# Side-chain replacements in a minibinder for 7,8-dihydroneopterin aldolase

The target is a bacterial 7,8-dihydroneopterin aldolase.

Target sequence: MDSIRLKDIIVYGYYGASDPERQVGQRLLMDLELDVDLSEAAASDALVDTVSYEEIYVAAQQLAGGTRCRLLEHLAQRVIDGLLQHFPRLAGVEVSLRKMNLPFPNTCREVEVRLRRERRA

Starting binder: GEEEELIREAEESDDPVARVIGYKWRHSLKEYLEARRAGDEADAAFYRENMKQYRELYLKRRQ

Computed backbone of the complex, before any changes:
């Protein structure tokens, strides 16, 4: 299926399984992959036939930014649910959330949680 | 230098929140230096901003 991707969206909030981590605001990186049939817009050149990636970006910021939760899995699900609810043309959404700065000694570059959900038929 | 000493101080703090800041700050420093060596200006800027934020958070927390 055709798609629109938004990469490296910065969201800032209070996330983490432990209470100490949730007291420390942090920037996460979010990627979105939006499954959408683009054949109509490709043929028509009409804005009404596509999905506005500007509106997607704003919605994603509203769904994730400034929020508080324990699990990146939960945050990802919230973003997916909100995007599917607000954008009927989307057939599916994949969200990637990357924690770029880990709160323990480590040699990792990052931790990435990636969820994908499709609209029910 | 001063930054390394502050990071170590945060990592060794009795305050769990300060320790979290210290570990995240050290992670950002490592990635910043790697990005600099690779010539990855976008990554370097990202991690430099994180280091700046963690420094500010630690100094405020230590007060």
């Amino acid at each position: 299926m055709d798609s629109i991707r938004l990469k490296d969206i910065i969201v800032y909030g209070y996330y983490g399984a432990s209470d100490p981590e949730r007291q420390v605001g942090q920037r996460l990186l979010m990627d979105l992959e939006l499954d959408v049939d683009l054949s109509e817009a490709a043929a028509s050149d009409a804005l009404v036939d596509t999905v506005s990636y500007e509106e997607i970006y704003v919605a994603a910021q509203q769904l994730a930014g400034g929020t508080r939760c324990r699990l990146l899995e939960h945050l990802a699900q919230r973003v997916i649910d909100g995007l599917l609810q607000h954008f009927p043309r989307l057939a599916g959404v994949e969200v990637s959330l990357r924690k770029m700065n880990l709160p323990f000694p480590n040699t990792c570059r990052e931790v990435e949680v990636r969820l994908r959900r499709e609209r029910r038929a | 230098g001063e930054e390394e000493e502050l990071i170590r101080e945060a990592e060794e703090s009795d305050d769990p929140v300060a320790r979290v800041i210290g570990y995240k700050w050290r992670h950002s420093l490592k990635e910043y230096l790697e990005a600099r060596r690779a010539g990855d200006e976008a990554d370097a800027a990202f991690y430099r901003e994180n280091m700046k934020q963690y420094r500010e958070l630690y100094l405020k927390r230590r007060q």

Every structure and every effect on binding described here comes from a computational prediction, and none from measurement.

Round 1. Lys30Arg changes a residue in the binder's second helix that only grazes target Thr107 and Cys108. Applied to this binder, the replacement is predicted to be beneficial for binding. Arg30 lies against Thr107 and hydrogen-bonds to target Asn106 and to the backbone of Asn106 and Cys108. The charge is unchanged, so the gain probably comes from the guanidinium group, whose spread of donors can engage neighboring acceptors in a loop. The variant becomes the incumbent, the design to beat.

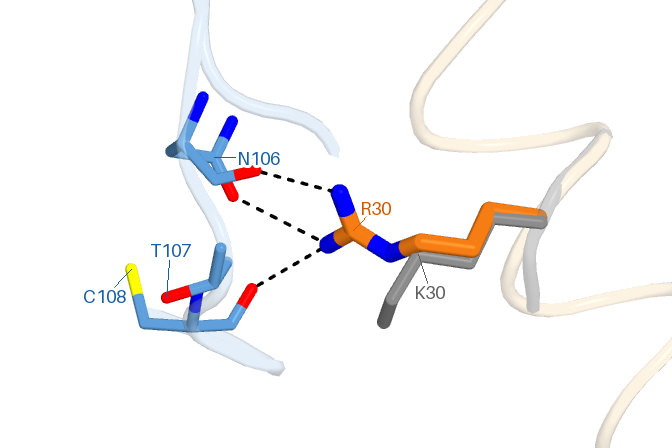
Lys30Arg beside target Asn106, Thr107 and Cys108, with the old side chain in gray, the new one in orange and target residues in blue. The close-ups each come from a single predicted structure, whose polar contacts are dashed; only those that persist from model to model count as bonds in the text.

Round 2. Tyr47Trp enlarges a ring in the third helix that rests on target Met100. By the model's reckoning, the variant is a far weaker binder than the incumbent. Trp47 still meets Met100, and binder Ser28 and Asn50 gain hydrogen bonds to target Asn101, so the contacts do not explain the loss. The larger ring may be hard to accommodate.

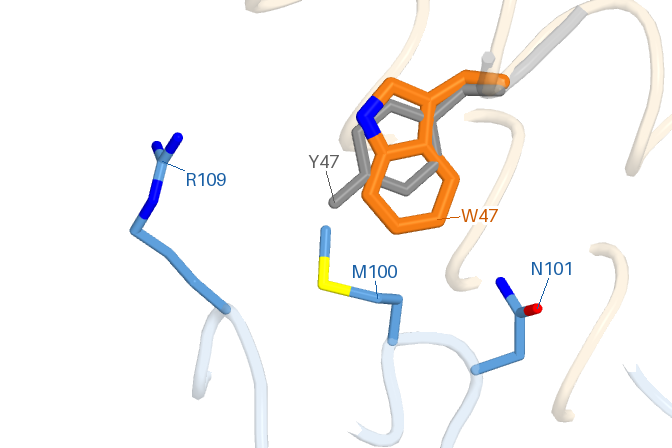
Tyr47Trp with target Met100, Asn101 and Arg109.

Round 3. Glu49Trp replaces an acid in the third helix that leans against target Arg27. Following this change, the target is expected to be bound about as well as by the incumbent. Trp49 leans on the same arginine, apparently trading one adequate contact for another. The incumbent keeps Glu49.

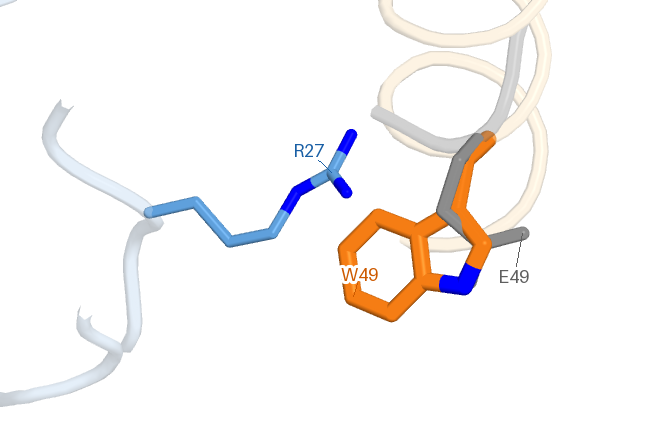
Glu49Trp beside target Arg27.

Round 4. Gly1Asn + Glu49Trp + Gln53Asp combines the previous replacement with changes at the binder's N-terminus, which has no steady target contact, and at Gln53, which brushes target Tyr12 and Arg27 from the third helix. For this variant, the predicted strength of binding grows. Asp53 forms a salt bridge with Arg27, Trp49 lies against that arginine, and Asn1 stays out of contact. Binder Ser28 and Asn50 gain hydrogen bonds to target Asn101, while binder Phe46 loses its backbone hydrogen bond with Arg27. Since Trp49 alone was neutral, the salt bridge is a plausible cause, but it is not tested separately. All three replacements enter the incumbent.

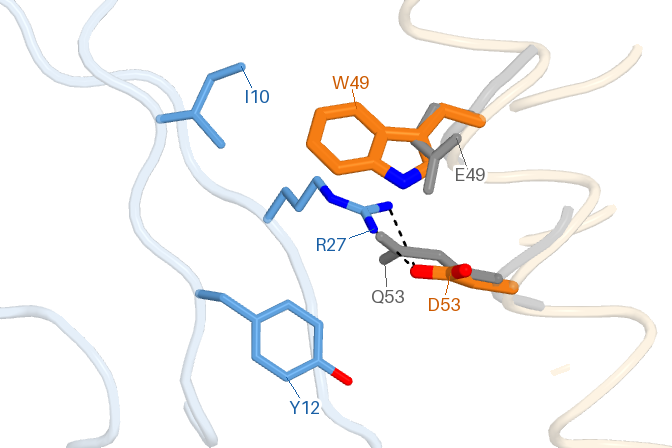
Glu49Trp + Gln53Asp with target Ile10, Tyr12 and Arg27.

Round 5. Asn50Gln lengthens an amide in the third helix that hydrogen-bonds to target Arg27 and Asn101. The replacement is predicted to be neutral for binding. Gln50 keeps both partners and also rests against Arg27. Nearby, binder Trp49 reaches target Ile10 and binder Phe46 loses touch with Arg27. Either amide seems able to do the job, and Asn50 stays.

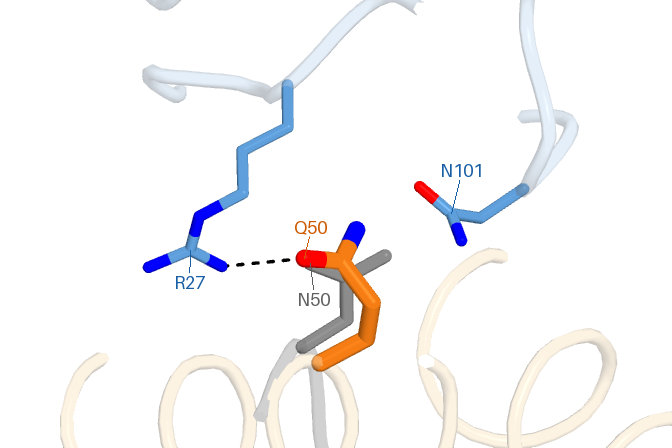
Asn50Gln with target Arg27 and Asn101.

Round 6. Tyr23Arg replaces a ring in the second helix that lies across target Pro103, Phe104 and Pro105. The model rates the variant a weaker binder than the incumbent. Arg23 touches the same residues, but a flexible, charged chain is probably a poorer match for proline and phenylalanine rings than a flat aromatic face.

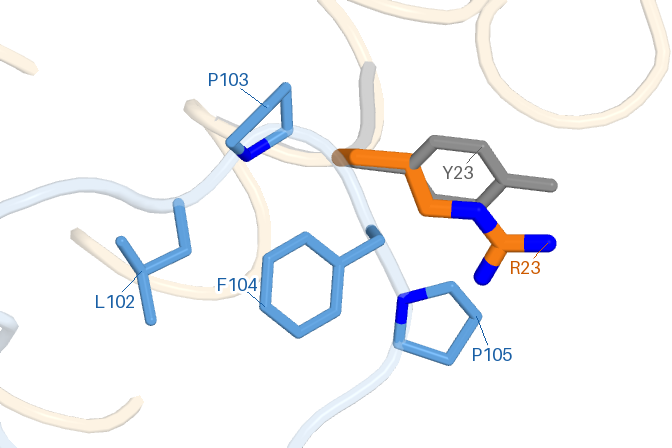
Tyr23Arg with target Leu102, Pro103, Phe104 and Pro105.

Round 7. Arg30Phe puts an aromatic ring in place of the arginine that hydrogen-bonds to target Asn106 and Cys108. Following this change, the target is predicted to be bound far worse than by the incumbent. Phe30 finds no lasting contact, and binder His27 loses its packing against target Met100. The likely reason is that a phenyl ring has no donors to offer the loop's backbone.

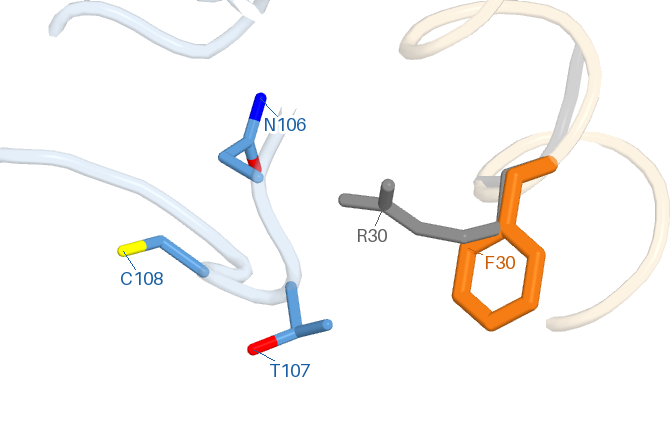
Arg30Phe beside target Asn106, Thr107 and Cys108.

Round 8. Arg30Glu + Glu31Ser + Trp49Arg alters the binder's link to target residues 106 to 108, a second-helix acid salt-bridged to target Arg109, and the ring against target Arg27. For this variant, the computed strength of binding shrinks sharply. Neither Glu30 nor Ser31 holds a contact, and Arg49 brings a positive charge close to Arg27. Binder His27 also loses its packing with target Met100 and a hydrogen bond to Asn106. Lost bonds and charge repulsion could both contribute, and their shares cannot be separated.

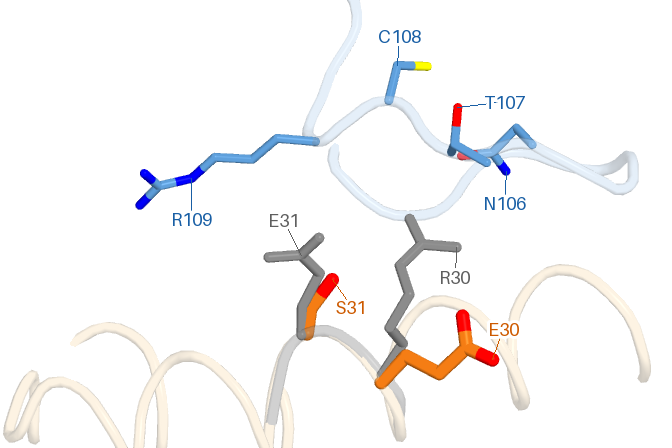
Arg30Glu + Glu31Ser with target Asn106, Thr107, Cys108 and Arg109.

Round 9. Glu31Leu changes only the acid that lies along target Arg109 and forms a salt bridge with it. Applied to this binder, the replacement is predicted to be beneficial. Leu31 sits against both Arg109 and target Met100, and binder Tyr47 gains a hydrogen bond to Arg109. Binder Ser28 and Asn50 lose their bonds to target Asn101, and binder Lys24 now lies near the like charge of target Lys99. Nonpolar packing apparently outweighs these costs, perhaps because binder Asp43 already supplies Arg109 with a countercharge. Leu31 joins the incumbent.

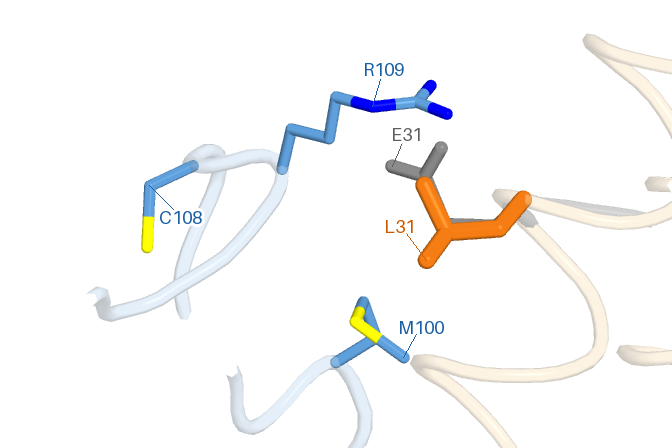
Glu31Leu with target Met100, Cys108 and Arg109.

Round 10. Val17Ile + His27Trp + Arg30Thr changes three residues along the second helix. Val17 touches target Pro20 and Gln23, and Arg30 holds target residues 106 to 108. His27 nestles against target Met100, Asn101 and Leu102, hydrogen-bonding to Asn106 and to the backbone of Met100, Leu102, Cys108 and Arg109. By the model's reckoning, the variant is a far weaker binder than the incumbent. Ile17 keeps the valine's contacts, but Thr30 has no steady partner. Trp27 lies against Asn101 and residues 107 to 109, retaining only the hydrogen bond to Cys108, and binder Asp43 loses its salt bridge. The dismantled polar network is the likely cause, though no single replacement can be blamed.

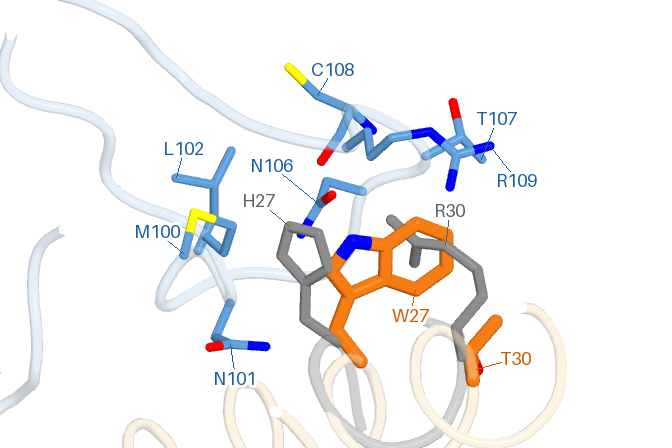
His27Trp + Arg30Thr with target Met100 to Leu102 and Asn106 to Arg109.

Round 11. Lys24Val shortens a second-helix residue that touches target Glu21, Asn101 and Pro103. The lysine forms a salt bridge with Glu21 and hydrogen-bonds to target Gln26 and the Asn101 backbone. Following the change, the target is expected to be bound worse than by the incumbent. Val24 keeps only the packing against Asn101 and Pro103. Relief from the nearby charge of target Lys99 seems not to repay the lost polar bonds.

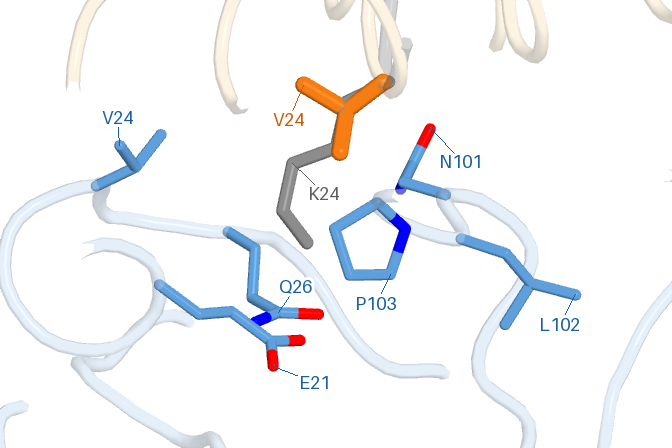
Lys24Val with target Glu21, Gln26, Asn101 and Pro103.

Round 12. Arg30Met substitutes a long, uncharged chain for the arginine bonded to target Asn106 and Cys108. For this variant, the predicted strength of binding falls. Met30 still lies against target Thr107 but makes no hydrogen bonds, and binder His27 rearranges its contacts with the loop. Length seems to preserve the packing without replacing the guanidinium group.

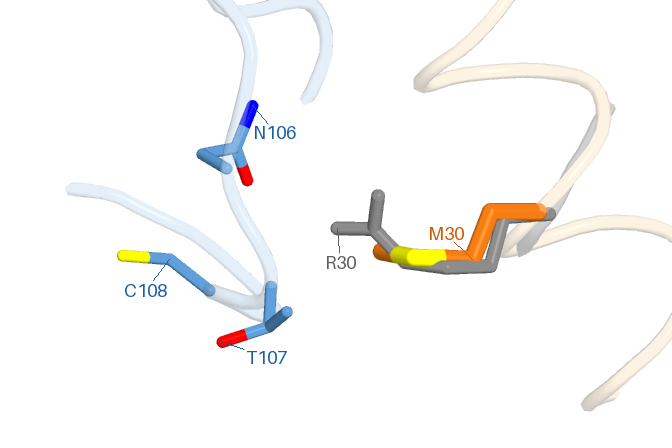
Arg30Met beside target Asn106, Thr107 and Cys108.

Round 13. His27Asn puts a smaller polar group in place of the ring that bridges target residues 100 to 102 and 106 to 109. The replacement is predicted to be detrimental to binding. Asn27 keeps the backbone hydrogen bonds to Met100 and Leu102 but loses the packing and the bonds to the loop's other side. Binder Arg30 also loses its bond to the Asn106 backbone, and binder Tyr47 its bond to Arg109. The amide appears to reproduce only part of the imidazole's role.

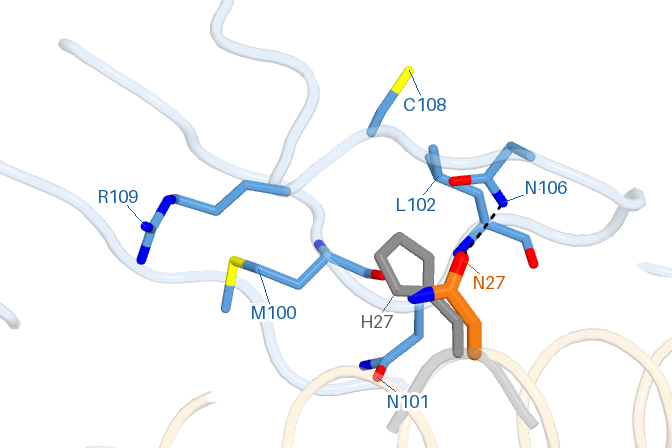
His27Asn with target Met100, Asn101, Leu102, Asn106, Cys108 and Arg109.

Round 14. Val20Met lengthens a second-helix residue set against target Pro20, Glu21 and Pro103. In the model, the variant is a weaker binder than the incumbent. Met20 keeps these partners, but binder Pro16 loses contact with target Pro20, and binder Val17 with target Gln23. The longer chain may prop this end of the helix away from the target.

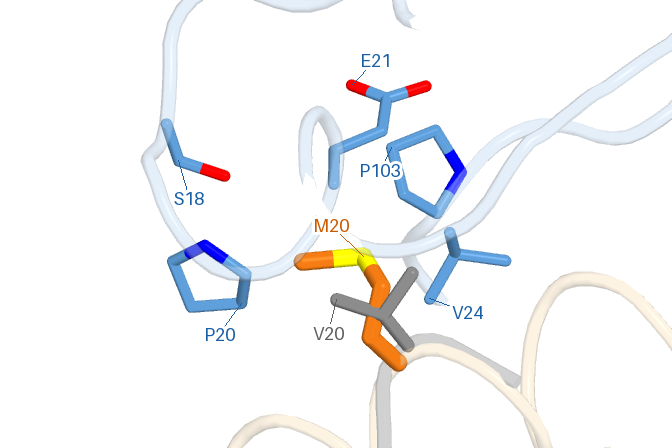
Val20Met with target Pro20, Glu21, Val24 and Pro103.

Round 15. Lys52Arg exchanges basic residues at a third-helix position with no steady target contact. Following the change, the target is predicted to be bound about as well as by the incumbent. Arg52 is equally unengaged, which suggests that the exchange made in round 1 helps only where acceptors lie within reach. Lys52 stays.

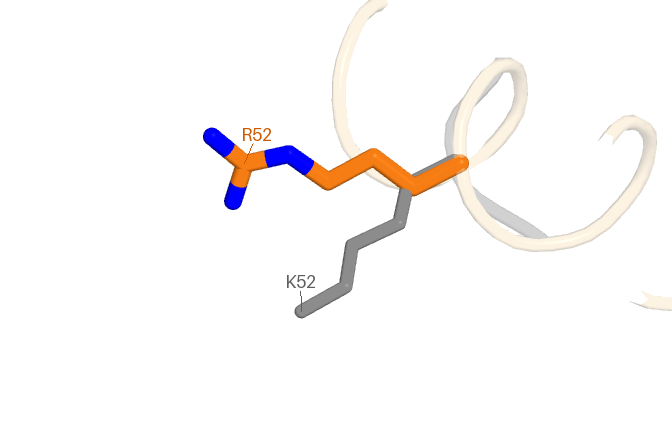
Lys52Arg, with no target residue close enough to be drawn.

Round 16. Arg30His places a shorter polar side chain at the position that holds target Asn106, Thr107 and Cys108. For this variant, the computed strength of binding shrinks. His30 makes no steady contact, and target Arg109 loses its bonds to binder Asp43 and Tyr47. Histidine can donate hydrogen bonds, but here it probably lacks the reach.

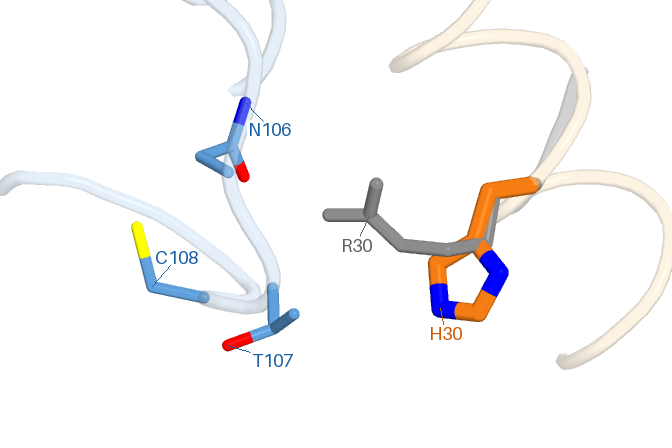
Arg30His beside target Asn106, Thr107 and Cys108.

Round 17. Lys24Thr offers a hydroxyl in place of the amine that engages target Glu21, Gln26 and Asn101. Applied to this binder, the replacement is predicted to be detrimental. Like valine, Thr24 merely rests against Asn101 and Pro103. Polarity alone seems insufficient without lysine's length and charge.

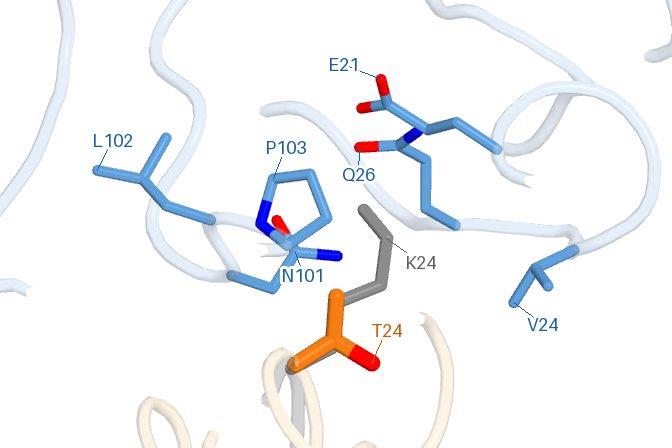
Lys24Thr with target Glu21, Gln26, Asn101 and Pro103.

Round 18. Asp43Glu lengthens the third-helix acid that pairs with target Arg109. By the model's reckoning, the variant is about as good a binder as the incumbent. Glu43 keeps the salt bridge, presumably because the flexible partners can absorb an extra methylene group. Asp43 stays.

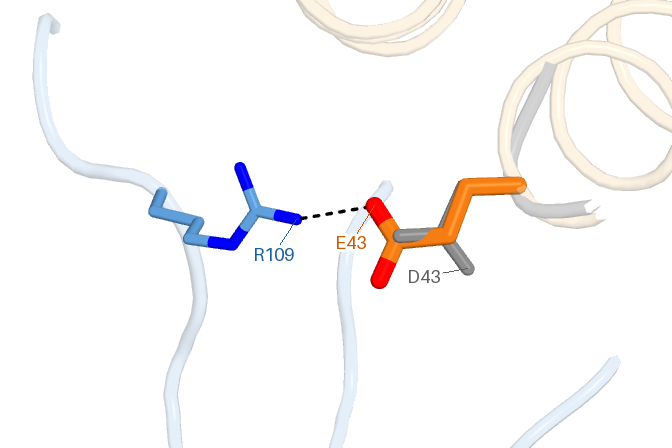
Asp43Glu beside target Arg109.

Round 19. His27Leu puts a nonpolar side chain where the histidine packs and hydrogen-bonds within the target loop running from Met100 to Arg109. Following this change, the target is expected to be bound far worse than by the incumbent. Leu27 retains the packing against Met100, Asn101 and Leu102 but none of the hydrogen bonds. Binder Arg30 trades a bond to Asn106 for one to the Thr107 backbone, and binder Asp43 loses its salt bridge. Leucine probably covers backbone polar groups without satisfying them. Since asparagine, which keeps some of the bonds, fares less badly, these bonds appear to matter more than the packing.

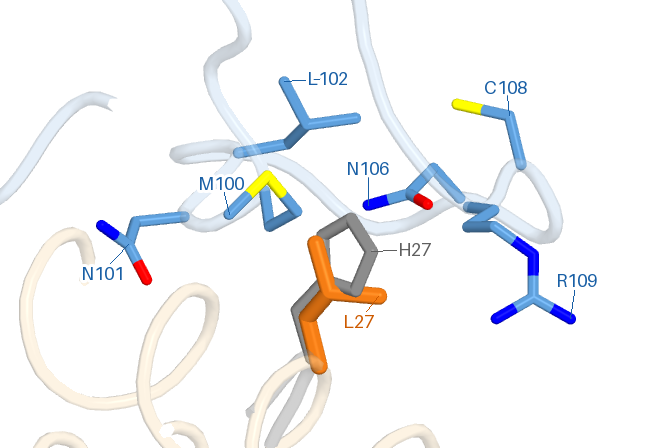
His27Leu with target Met100, Asn101, Leu102, Asn106, Cys108 and Arg109.

The best design is the incumbent from round 9, carrying Gly1Asn + Lys30Arg + Glu31Leu + Glu49Trp + Gln53Asp. It is predicted to bind far better than the starting design, and its modelled interface is a confident one.

Final binder: NEEEELIREAEESDDPVARVIGYKWRHSLRLYLEARRAGDEADAAFYRWNMKDYRELYLKRRQ

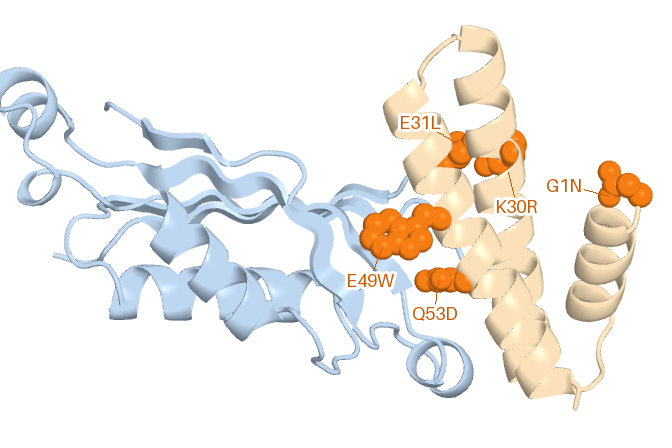
The whole final complex, with the target in pale blue, the binder in pale orange and side chains that differ from the start as orange spheres.

The predictions favor a binder whose second helix satisfies the backbone of the target loop from Met100 to Arg109. Histidine at binder position 27 bridges that loop, and arginine at 30 reaches its Asn106 to Cys108 stretch. Lysine at 24 links the loop to target Glu21 and Gln26. Around this polar core they favor close nonpolar fit, with compact valine at 20 by target Pro20 and Pro103, tyrosine at 23 over target Pro103 to Pro105, and leucine at 31 and tyrosine at 47 against target Met100.

On the third helix, the favored design sets acids opposite the target's arginines, with either Asp or Glu at 43 for Arg109 and Asp at 53 for Arg27, although the latter's benefit is inferred from a combined change. Position 50 accepts either amide, 49 accepts Glu or Trp, and 52 accepts Lys or Arg. Binder Phe46 and Tyr54 also contact the target but are untested. The predictions argue against shorter or nonpolar side chains at 24, 27 and 30, extra bulk at 20 and 47, arginine at 23 and, less certainly, a positive charge beside target Arg27.